# Side-chain choices in an antibody against a DUF4326 protein

The target was a DUF4326 domain-containing protein from Actinomycetes.

Target sequence: MTPRQIALDTEPRRLQRRRTKGWRAPASAVYVGRGSRWGNPFMLAPAASQRGGLLDMWAVEYKGRKLGRWDDSAAARADAVDRYSRWIRETGQADLVAQARRELAGRDLMCWCKTTDPCHADVLLRLANGGRA

Starting antibody Fv, with its heavy chain (HC) and light chain (LC) each numbered sequentially: VH: QVQLQQSGPRLVRPSQTLSLTCAISGDSITSGVSILSWIRQSPSRGLEWLGRTIYSFTPYNDYAVSVKSRITVNPDTSRNQFTLQLNSVTPEDTALYYCARSTQDSGDRELDYWGQGTLVTVSS VL: QSALTQPASVSGSPGQSITISCTGTSSNIGYTDLVSWYQQHPDKAPKVLLYDVSERPSGVSSRFSGSKSGNTASLTISGLQAEDQADYHCSSKARDSPYVFGGGTKLTVL

Structure prediction before any mutation:
């Protein structure tokens, strides 16, 4: 066994779902991206600066309302994940949290995000495996 | 009120690693998304952005092309600080180094909090 | 070597208006409104003066105004005062960097 293989056997991980030929999700992995019940309701959209001309920024949106604005998509994605982490701890999400702990514990979670990008799947991994959101 | 306090050596020998620390007071780097940057200033090049860490649930790092093979920016949430490491320095890395922070949720969206500056000399 | 070009120095008398230019390319100032100006007094860190071309942070005097046309941004200081004597730096988002800076302009108040 390689050192990498030993680490994989002990912890669930975040995976990037791909469309490339030959790629297959592990049988036990769960899709947590857009369109699933696990999806992040804080979404990215192009936005204008304070001056209001060019769409050279990124906004985080929730239910059609534009929230914080950022100069690149990685910063906006980080904000969306931070907002998700706070949102999922609200009492209105208690049933979703209970379901995540039942269904996601011990399982690899996958989304379209690059594994190096901020992603709400990291929040779900911690939450489902005995941590807090 | 947010304040940034820098520390680190002021003299570094060529080929060594320059290491600087920026301690933040008056707010936590974990209390929202933090953009934590290093900028340097020299008479010949003026202000030069070196890199940043965008700190949230999973940190994301972004570095200037001119230094990206030699630079690392690391947050340290337990000490509410972040560091610069610049490897393999030469005398051309002699500059006044600043740390800076910005948050996009404030009305001040650019580099709105700066450290006091640390003059680093690279020489034998 | 600076990505944005500023005059090395400008001067003016108290009460007058002066303008500092900042010229880039279509890869920075020409494609974005994420353009800022910083004021720097001797032995001090830079301080944000304007952002988004023309927006003033809270506490910045309305004597400072900004504009942009094509690849050139401009900072105008009206009613020049002795305390305006400082270095002024422009910056812009670029296609390949979140921040590129001008070389700086030393303003002398005579």
């Amino acid at each position: 066994m390689t050192p990498r293989q030993i680490a994989l056997d002990t912890e669930p991980r975040r995976l990037q779902r791909r469309r490339t030929k030959g790629w297959r999700a592990p049988a036990s992995a769960v899709y947590v991206g857009r369109g699933s019940r696990w999806g992040n309701p804080f979404m990215l959209a192009p936005a204008a600066s304070q001056r209001g001309g060019l769409l050279d920024m990124w906004a985080v949106e929730y239910k059609g309302r534009k929230l914080g604005r950022w100069d690149d998509s990685a910063a906006a994605r980080a904000d969306a994940v931070d907002r998700y982490s706070r949102w999922i701890r609200e009492t209105g999400q208690a049933d979703l949290v209970a379901q995540a702990r039942r269904e996601l514990a011990g399982r690899d979670l996958m989304c379209w995000c690059k594994t190096t990008d901020p992603c709400h799947a990291d929040v779900l991994l911690r939450l489902a495996n005995g941590g807090r959101a | 009120q947010v304040q940034l306090q820098q520390s680190g050596p002021r003299l570094v020998r060529p080929s060594q690693t320059l290491s600087l620390t920026c301690a933040i007071s008056g707010d936590s780097i974990t209390s929202g998304v933090s953009i934590l940057s290093w900028i340097r200033q020299s008479p010949s090049r003026g202000l030069e952005w070196l890199g940043r860490t965008i700190y949230s649930f999973t940190p994301y790092n972004d570095y200037a092309v001119s230094v990206k093979s030699r630079i690392t920016v690391n947050p340290d949430t337990s000490r509410n600080q972040f560091t610069l490491q610049l490897n393999s320095v030469t005398p051309e890395d002699t500059a006044l180094y600043y740390c800076a922070r910005s948050t996009q949720d404030s009305g001040d969206r650019e580099l709105d909090y700066w450290g006091q500056g640390t003059l680093v000399t690279v020489s034998s | 070597q600076s990505a944005l070009t500023q005059p090395a120095s400008v001067s003016g008398s108290p009460g007058q208006s002066i303008t500092i230019s900042c010229t880039g390319t279509s890869s920075n100032i020409g494609y974005t409104d994420l353009v800022s100006w910083y004021q720097q007094h001797p032995d001090k860190a830079p301080k944000v003066l304007l952002y988004d071309v023309s927006e003033r942070p809270s506490g910045v005097s309305s004597r400072f105004s900004g504009s942009k046309s094509g690849n050139t941004a401009s900072l105008t200081i009206s009613g020049l005062q002795a305390e305006d004597q400082a270095d002024y730096h422009c910056s812009s988002k670029a296609r390949d960097s979140p921040y590129v800076f001008g070389g700086g302009t030393k303003l002398t108040v005579l």

All structures and effects on binding described here were computed, and none has been tested by experiment.

## The heavy chain against the target's Trp70 and adjoining helix

Changing HC Val33 to Trp gave a large predicted loss of binding. In CDR-H1, the valine had nestled against the target's Trp70, Ala78 and Asp79. The variant could not be placed reliably on the target, perhaps because an indole ring needed more room than this site offered.

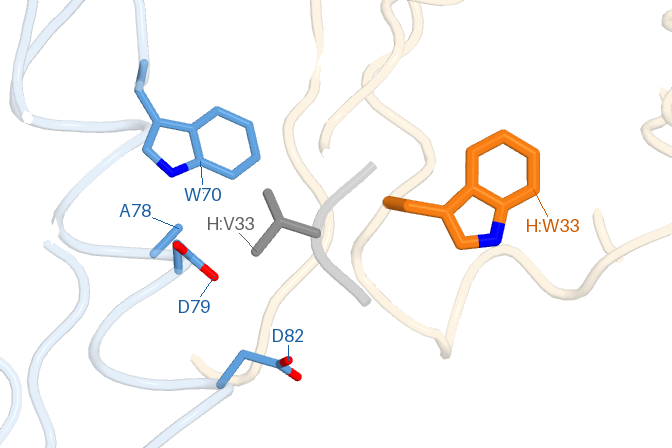
HC Val33 (gray) to Trp (orange), overlaid on the earlier pose, with target Trp70, Ala78 and Asp79 in blue. Throughout, dashed lines are the polar contacts of just the one model drawn; the text follows the consensus of the predictions, so the two can differ.

With HC Gln104 mutated to Tyr, computed binding stayed about level. This CDR-H3 glutamine had rested on the target's Trp70, whereas tyrosine found no lasting partner, suggesting that the contact contributed little. The starting antibody remained the working design.

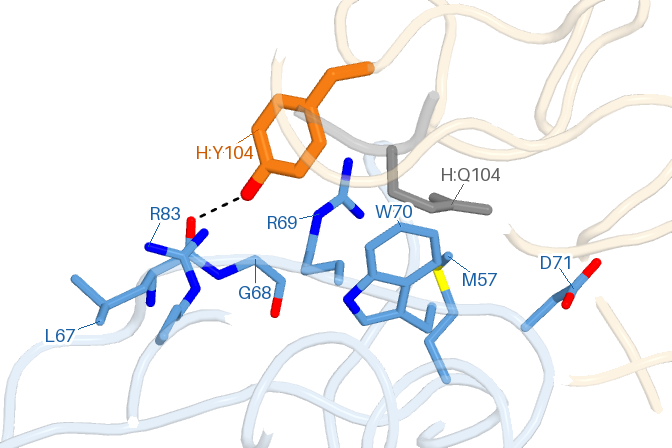
HC Gln104 to Tyr, with target Met57, Arg69, Trp70 and Asp71.

The HC Arg52 to Asn variant was predicted to bind far more weakly. From CDR-H2, the arginine had formed salt bridges with the target's Asp71 and Asp72. No dependable pose emerged for the variant, whose short, neutral asparagine probably lacked both the reach and the charge to engage those acids.

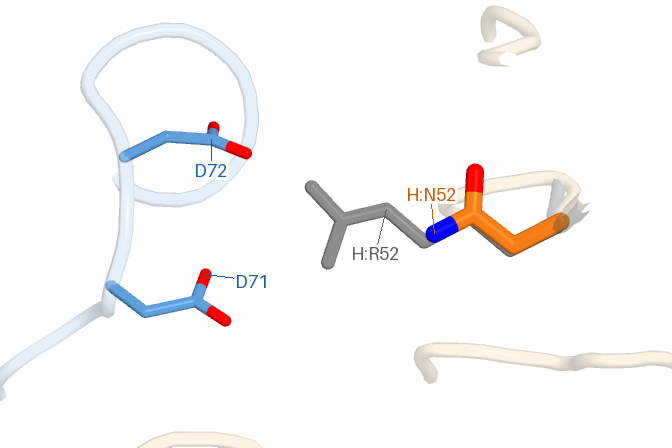
HC Arg52 to Asn, overlaid on the earlier pose beside target Asp71 and Asp72.

Computed binding went down sharply when HC Gln104 became Glu. Glutamine had lain against the target's Trp70, but the variant's placement was uncertain. Since tyrosine had been tolerated and glutamate is shaped much like glutamine, the likely cause was the new negative charge near the target's Asp71.

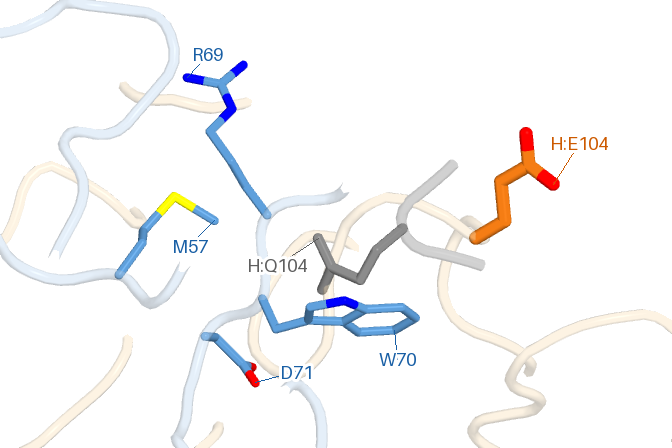
HC Gln104 to Glu, overlaid on the earlier pose near target Trp70 and Asp71.

Replacing HC Phe57 with Pro brought a large predicted loss. The CDR-H2 ring had touched the target's Val81, Asp122, Val123, Arg126 and Ala133, and the variant had no well-defined binding mode. Besides removing that ring, proline restricts the backbone and may have distorted the loop.

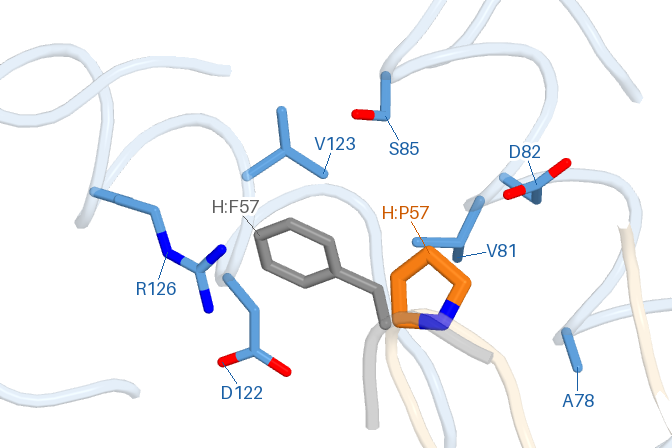
HC Phe57 to Pro, overlaid on the earlier pose near target Val81, Asp122, Val123 and Arg126.

After HC Ile54 was changed to Phe, the antibody was predicted to bind much worse. This CDR-H2 isoleucine had sat against Ala75 in a target helix. The new contacts could not be established, but alanine lets a partner approach a helix closely, which may have left little space for a rigid ring.

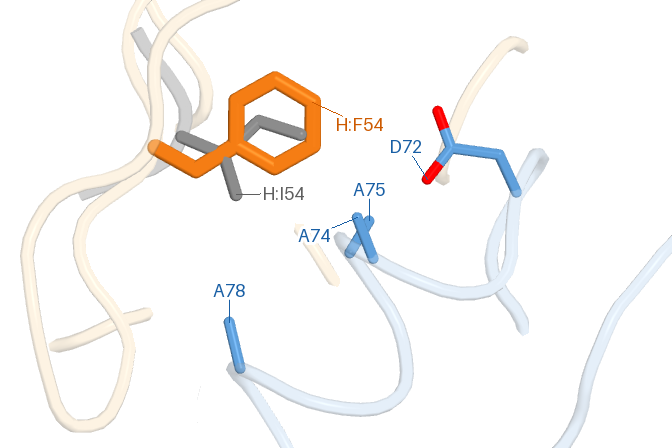
HC Ile54 to Phe, overlaid on the earlier pose beside target Ala74, Ala75 and Ala78.

Mutating HC Phe57 to Met lowered computed binding. Phenylalanine had covered the patch around the target's Val81 and Val123, while the methionine variant gave no trustworthy arrangement. Methionine is also nonpolar, so hydrophobicity alone was apparently not enough here.

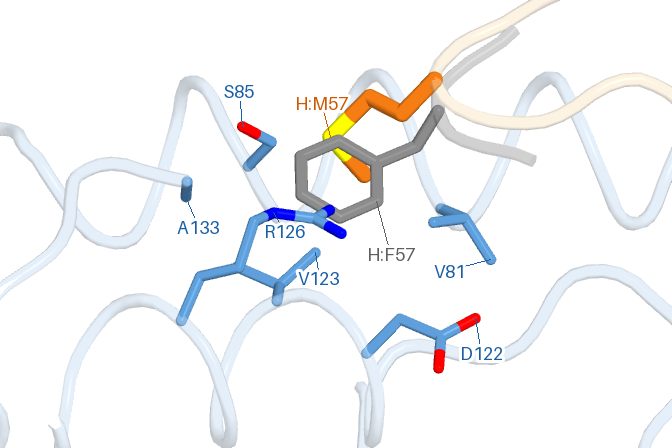
HC Phe57 to Met, with target Val81, Asp122, Val123, Arg126 and Ala133.

HC Ile54 to Trp produced a large predicted loss. The isoleucine's fit against target Ala75 gave way to an unresolved complex. Together with the phenylalanine result, this suggested that aromatic side chains were too bulky for the position. The working design was still the starting antibody.

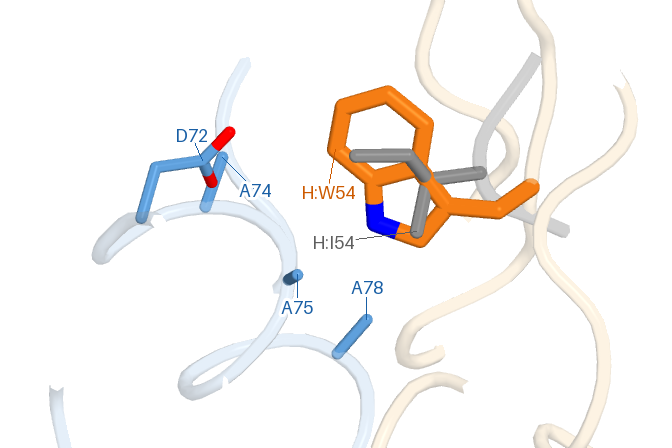
HC Ile54 to Trp, overlaid on the earlier pose beside target Ala74, Ala75 and Ala78.

## The light chain around the target's Arg51, Asp56 and Asp71

The LC Asp33 to Asn variant was predicted to bind more tightly and became the working design. In CDR-L1, aspartate had touched the target's Arg51 and Leu54, forming a salt bridge with Arg51 and a backbone hydrogen bond to Asp56. Asparagine gave up the salt bridge and the Leu54 contact, kept the rest, and hydrogen-bonded to the backbone of target Gly52. Elsewhere, HC Ser56 gained a hydrogen bond to the backbone of target Ala78. Unlike a carboxylate, an amide can donate a hydrogen bond, and this, along with less negative charge near target Asp56, may have outweighed the lost ion pair.

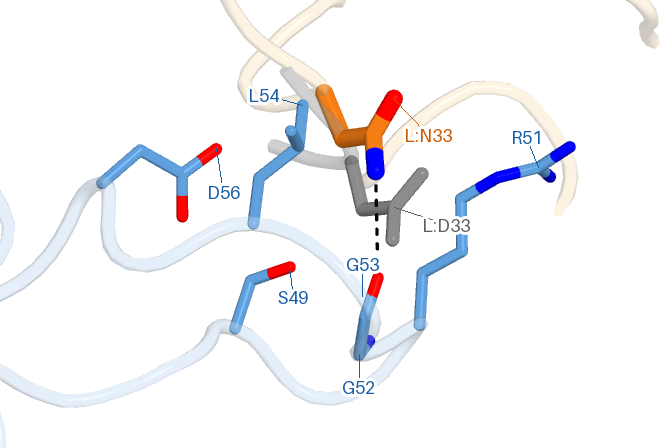
LC Asp33 to Asn, with target Arg51, Gly52, Leu54 and Asp56.

Switching LC Lys93 to Glu sent computed binding far down. The CDR-L3 lysine had hydrogen-bonded to the backbone of target Asp71, and the variant could not be positioned with any certainty. Glutamate cannot donate that bond and was probably repelled by the target's Asp56, Asp71 and Asp72.

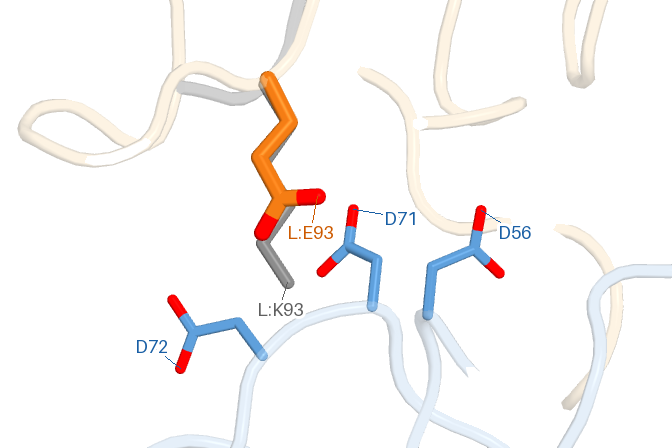
LC Lys93 to Glu, with target Asp56, Asp71 and Asp72.

LC Ser54 to Gln made little difference to predicted binding and was not kept. Either side chain hydrogen-bonded from CDR-L2 to the target's Arg51, so one neutral polar group seemed able to stand in for the other. LC Asn33 also picked up a contact with target Leu54, without evident benefit.

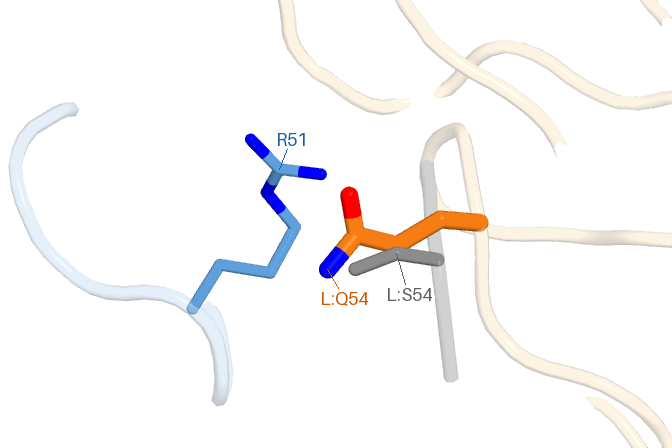
LC Ser54 to Gln, with target Arg51.

## The tip of CDR-H2 near the target's Val81 and Val123

With HC Phe57 changed to Ile, the antibody was predicted to bind worse. In the working design, the ring had met the target's Asp122, Val123, Arg126 and Ala133. Isoleucine instead leaned on target Asp82, plausibly a poor partner for a hydrocarbon, and HC Ser56 lost its hydrogen bond to the backbone of target Ala78.

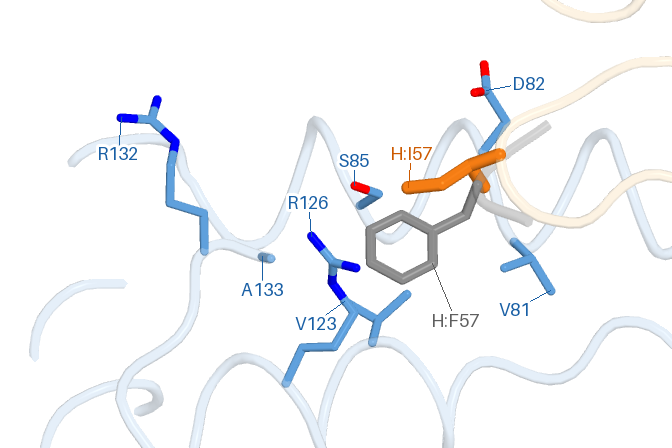
HC Phe57 to Ile, with target Val81, Asp82, Val123 and Arg126.

HC Phe57 to Val yielded a predicted gain and was carried forward alongside LC Asn33. Valine traded the ring's broader reach for contact with the target's Val81 and Val123, and the HC Ser56 hydrogen bond survived. Its compact, branched shape may have fitted this nonpolar patch in a way that longer isoleucine and methionine, or backbone-constraining proline, could not. A single methylene group, the difference between valine and isoleucine, was enough to reverse the outcome.

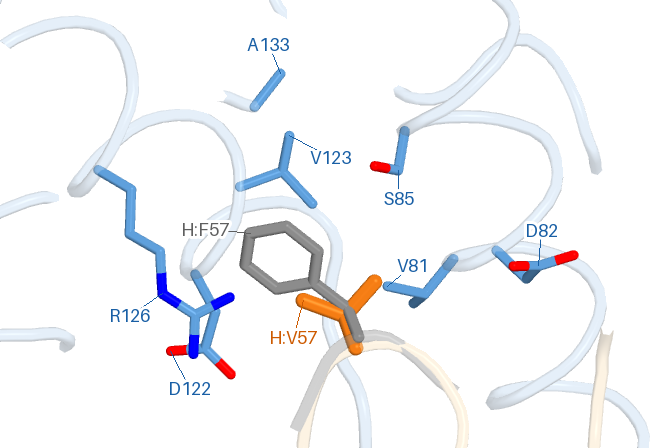
HC Phe57 to Val, with target Val81, Asp122, Val123 and Arg126.

Computed binding was essentially unchanged by HC Thr58 to Ser. Threonine had only grazed the target's Asp122 and Arg126, while serine formed a hydrogen bond to Asp122. Such a bond may merely have replaced one to water, and the working design retained threonine.

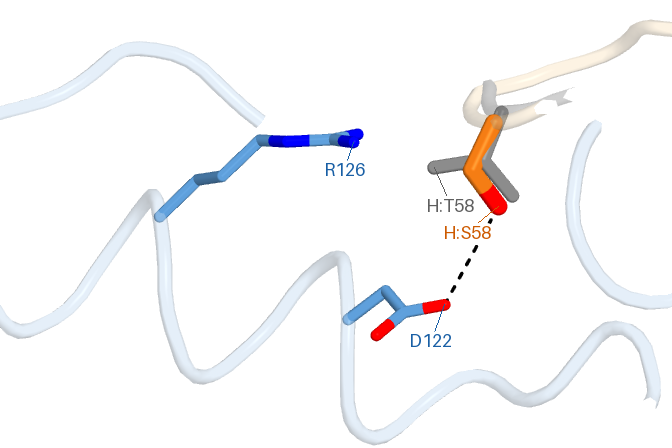
HC Thr58 to Ser, with target Asp122 and Arg126.

The HC Val57 to Asp variant was predicted to bind much more weakly. Valine had fitted against the target's Val81 and Val123, but no reliable complex was obtained with aspartate. Stripping water from a carboxylate at a nonpolar patch would probably be costly, especially with target Asp82 nearby.

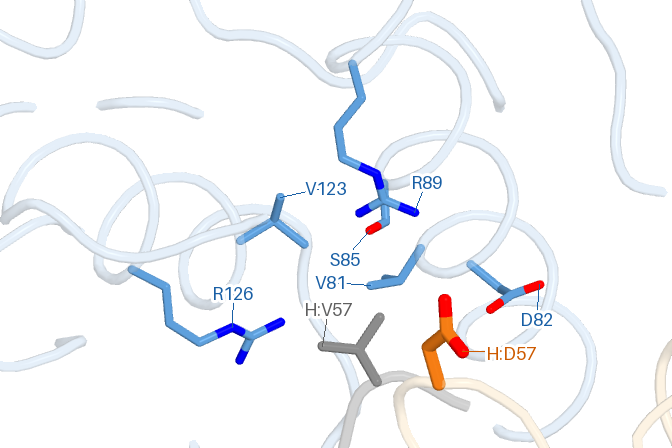
HC Val57 to Asp, with target Val81, Asp82 and Val123.

## CDR-L2 and CDR-H3

Lengthening LC Val53 to Leu left predicted binding about the same, so valine stayed. In CDR-L2 it had touched the target's Arg51, whereas leucine made no persistent contact. LC Asn33 exchanged its contacts with target Arg51 and Gly52 for one with Gln50, and LC Ser54 lost its hydrogen bond to Arg51. The contacts did not explain why these losses cost so little.

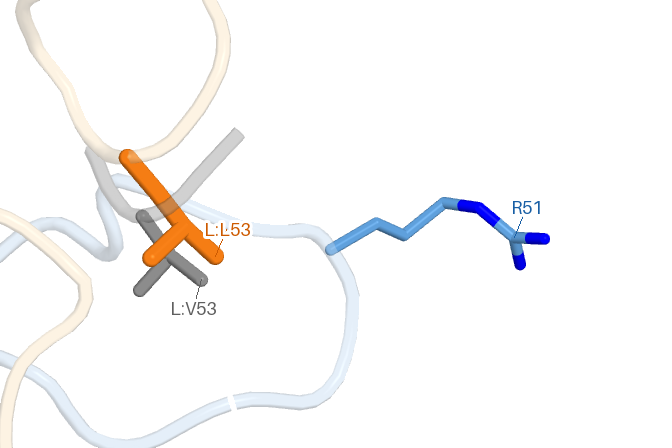
LC Val53 to Leu, with target Arg51.

Computed binding went up when HC Asp108 became Gly, and the mutation joined the working design. The CDR-H3 aspartate had lacked a stable partner, and glycine itself only brushed the target's Asp71. However, neighboring HC Gly107 gained a backbone-to-backbone hydrogen bond with Asp71, and HC Arg52 regained the salt bridge to Asp71 seen in the starting antibody. Against this, HC Asp62 came close to the like-charged target Asp72, HC Arg109 left Asp71, and LC Ser54 lost its hydrogen bond to target Arg51. Removing a negative charge and freeing the backbone probably let the loop settle nearer this acidic surface.

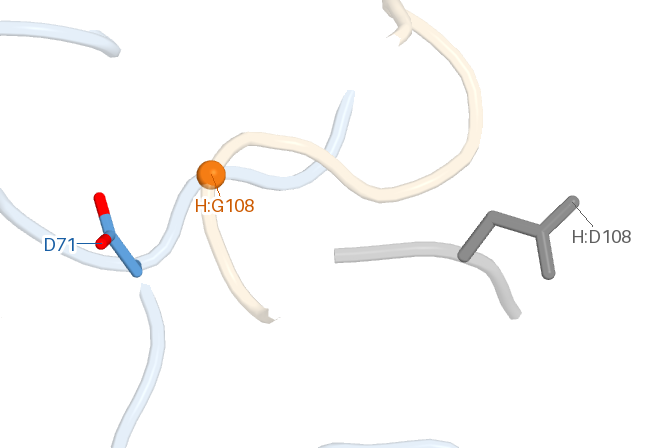
HC Asp108 to Gly, with the earlier binder overlaid on the new pose beside target Asp71.

## The interface as a whole

The best design combined HC Phe57 to Val, HC Asp108 to Gly and LC Asp33 to Asn, and was predicted to bind far better than the starting antibody.

Final sequence: VH: QVQLQQSGPRLVRPSQTLSLTCAISGDSITSGVSILSWIRQSPSRGLEWLGRTIYSVTPYNDYAVSVKSRITVNPDTSRNQFTLQLNSVTPEDTALYYCARSTQDSGGRELDYWGQGTLVTVSS VL: QSALTQPASVSGSPGQSITISCTGTSSNIGYTNLVSWYQQHPDKAPKVLLYDVSERPSGVSSRFSGSKSGNTASLTISGLQAEDQADYHCSSKARDSPYVFGGGTKLTVL

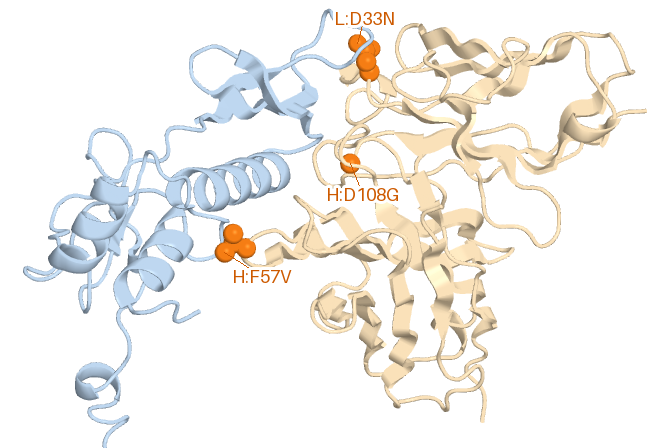
The final complex, with the target in pale blue, the antibody in pale orange and side chains that differ from the start as orange spheres.

Around the target's Asp71 and Asp72, the predictions favored positive charge and hydrogen-bond donors, supplied by HC Arg52, LC Lys93 and the backbone of HC Gly107, with a flexible glycine at HC 108. Near the target's Gly52 and Asp56, they preferred a neutral amide at LC 33, even at the price of a salt bridge.

Along the target's helices, they favored modestly sized, branched nonpolar side chains: HC Val33 against Ala78 and nearby Trp70, HC Ile54 against Ala75, and HC Val57 against Val81 and Val123. They argued against tryptophan at HC 33, aromatic rings at HC 54, and proline, methionine or isoleucine at HC 57. Added negative charge was consistently disfavored, with large predicted losses at HC 57, HC 104 and LC 93.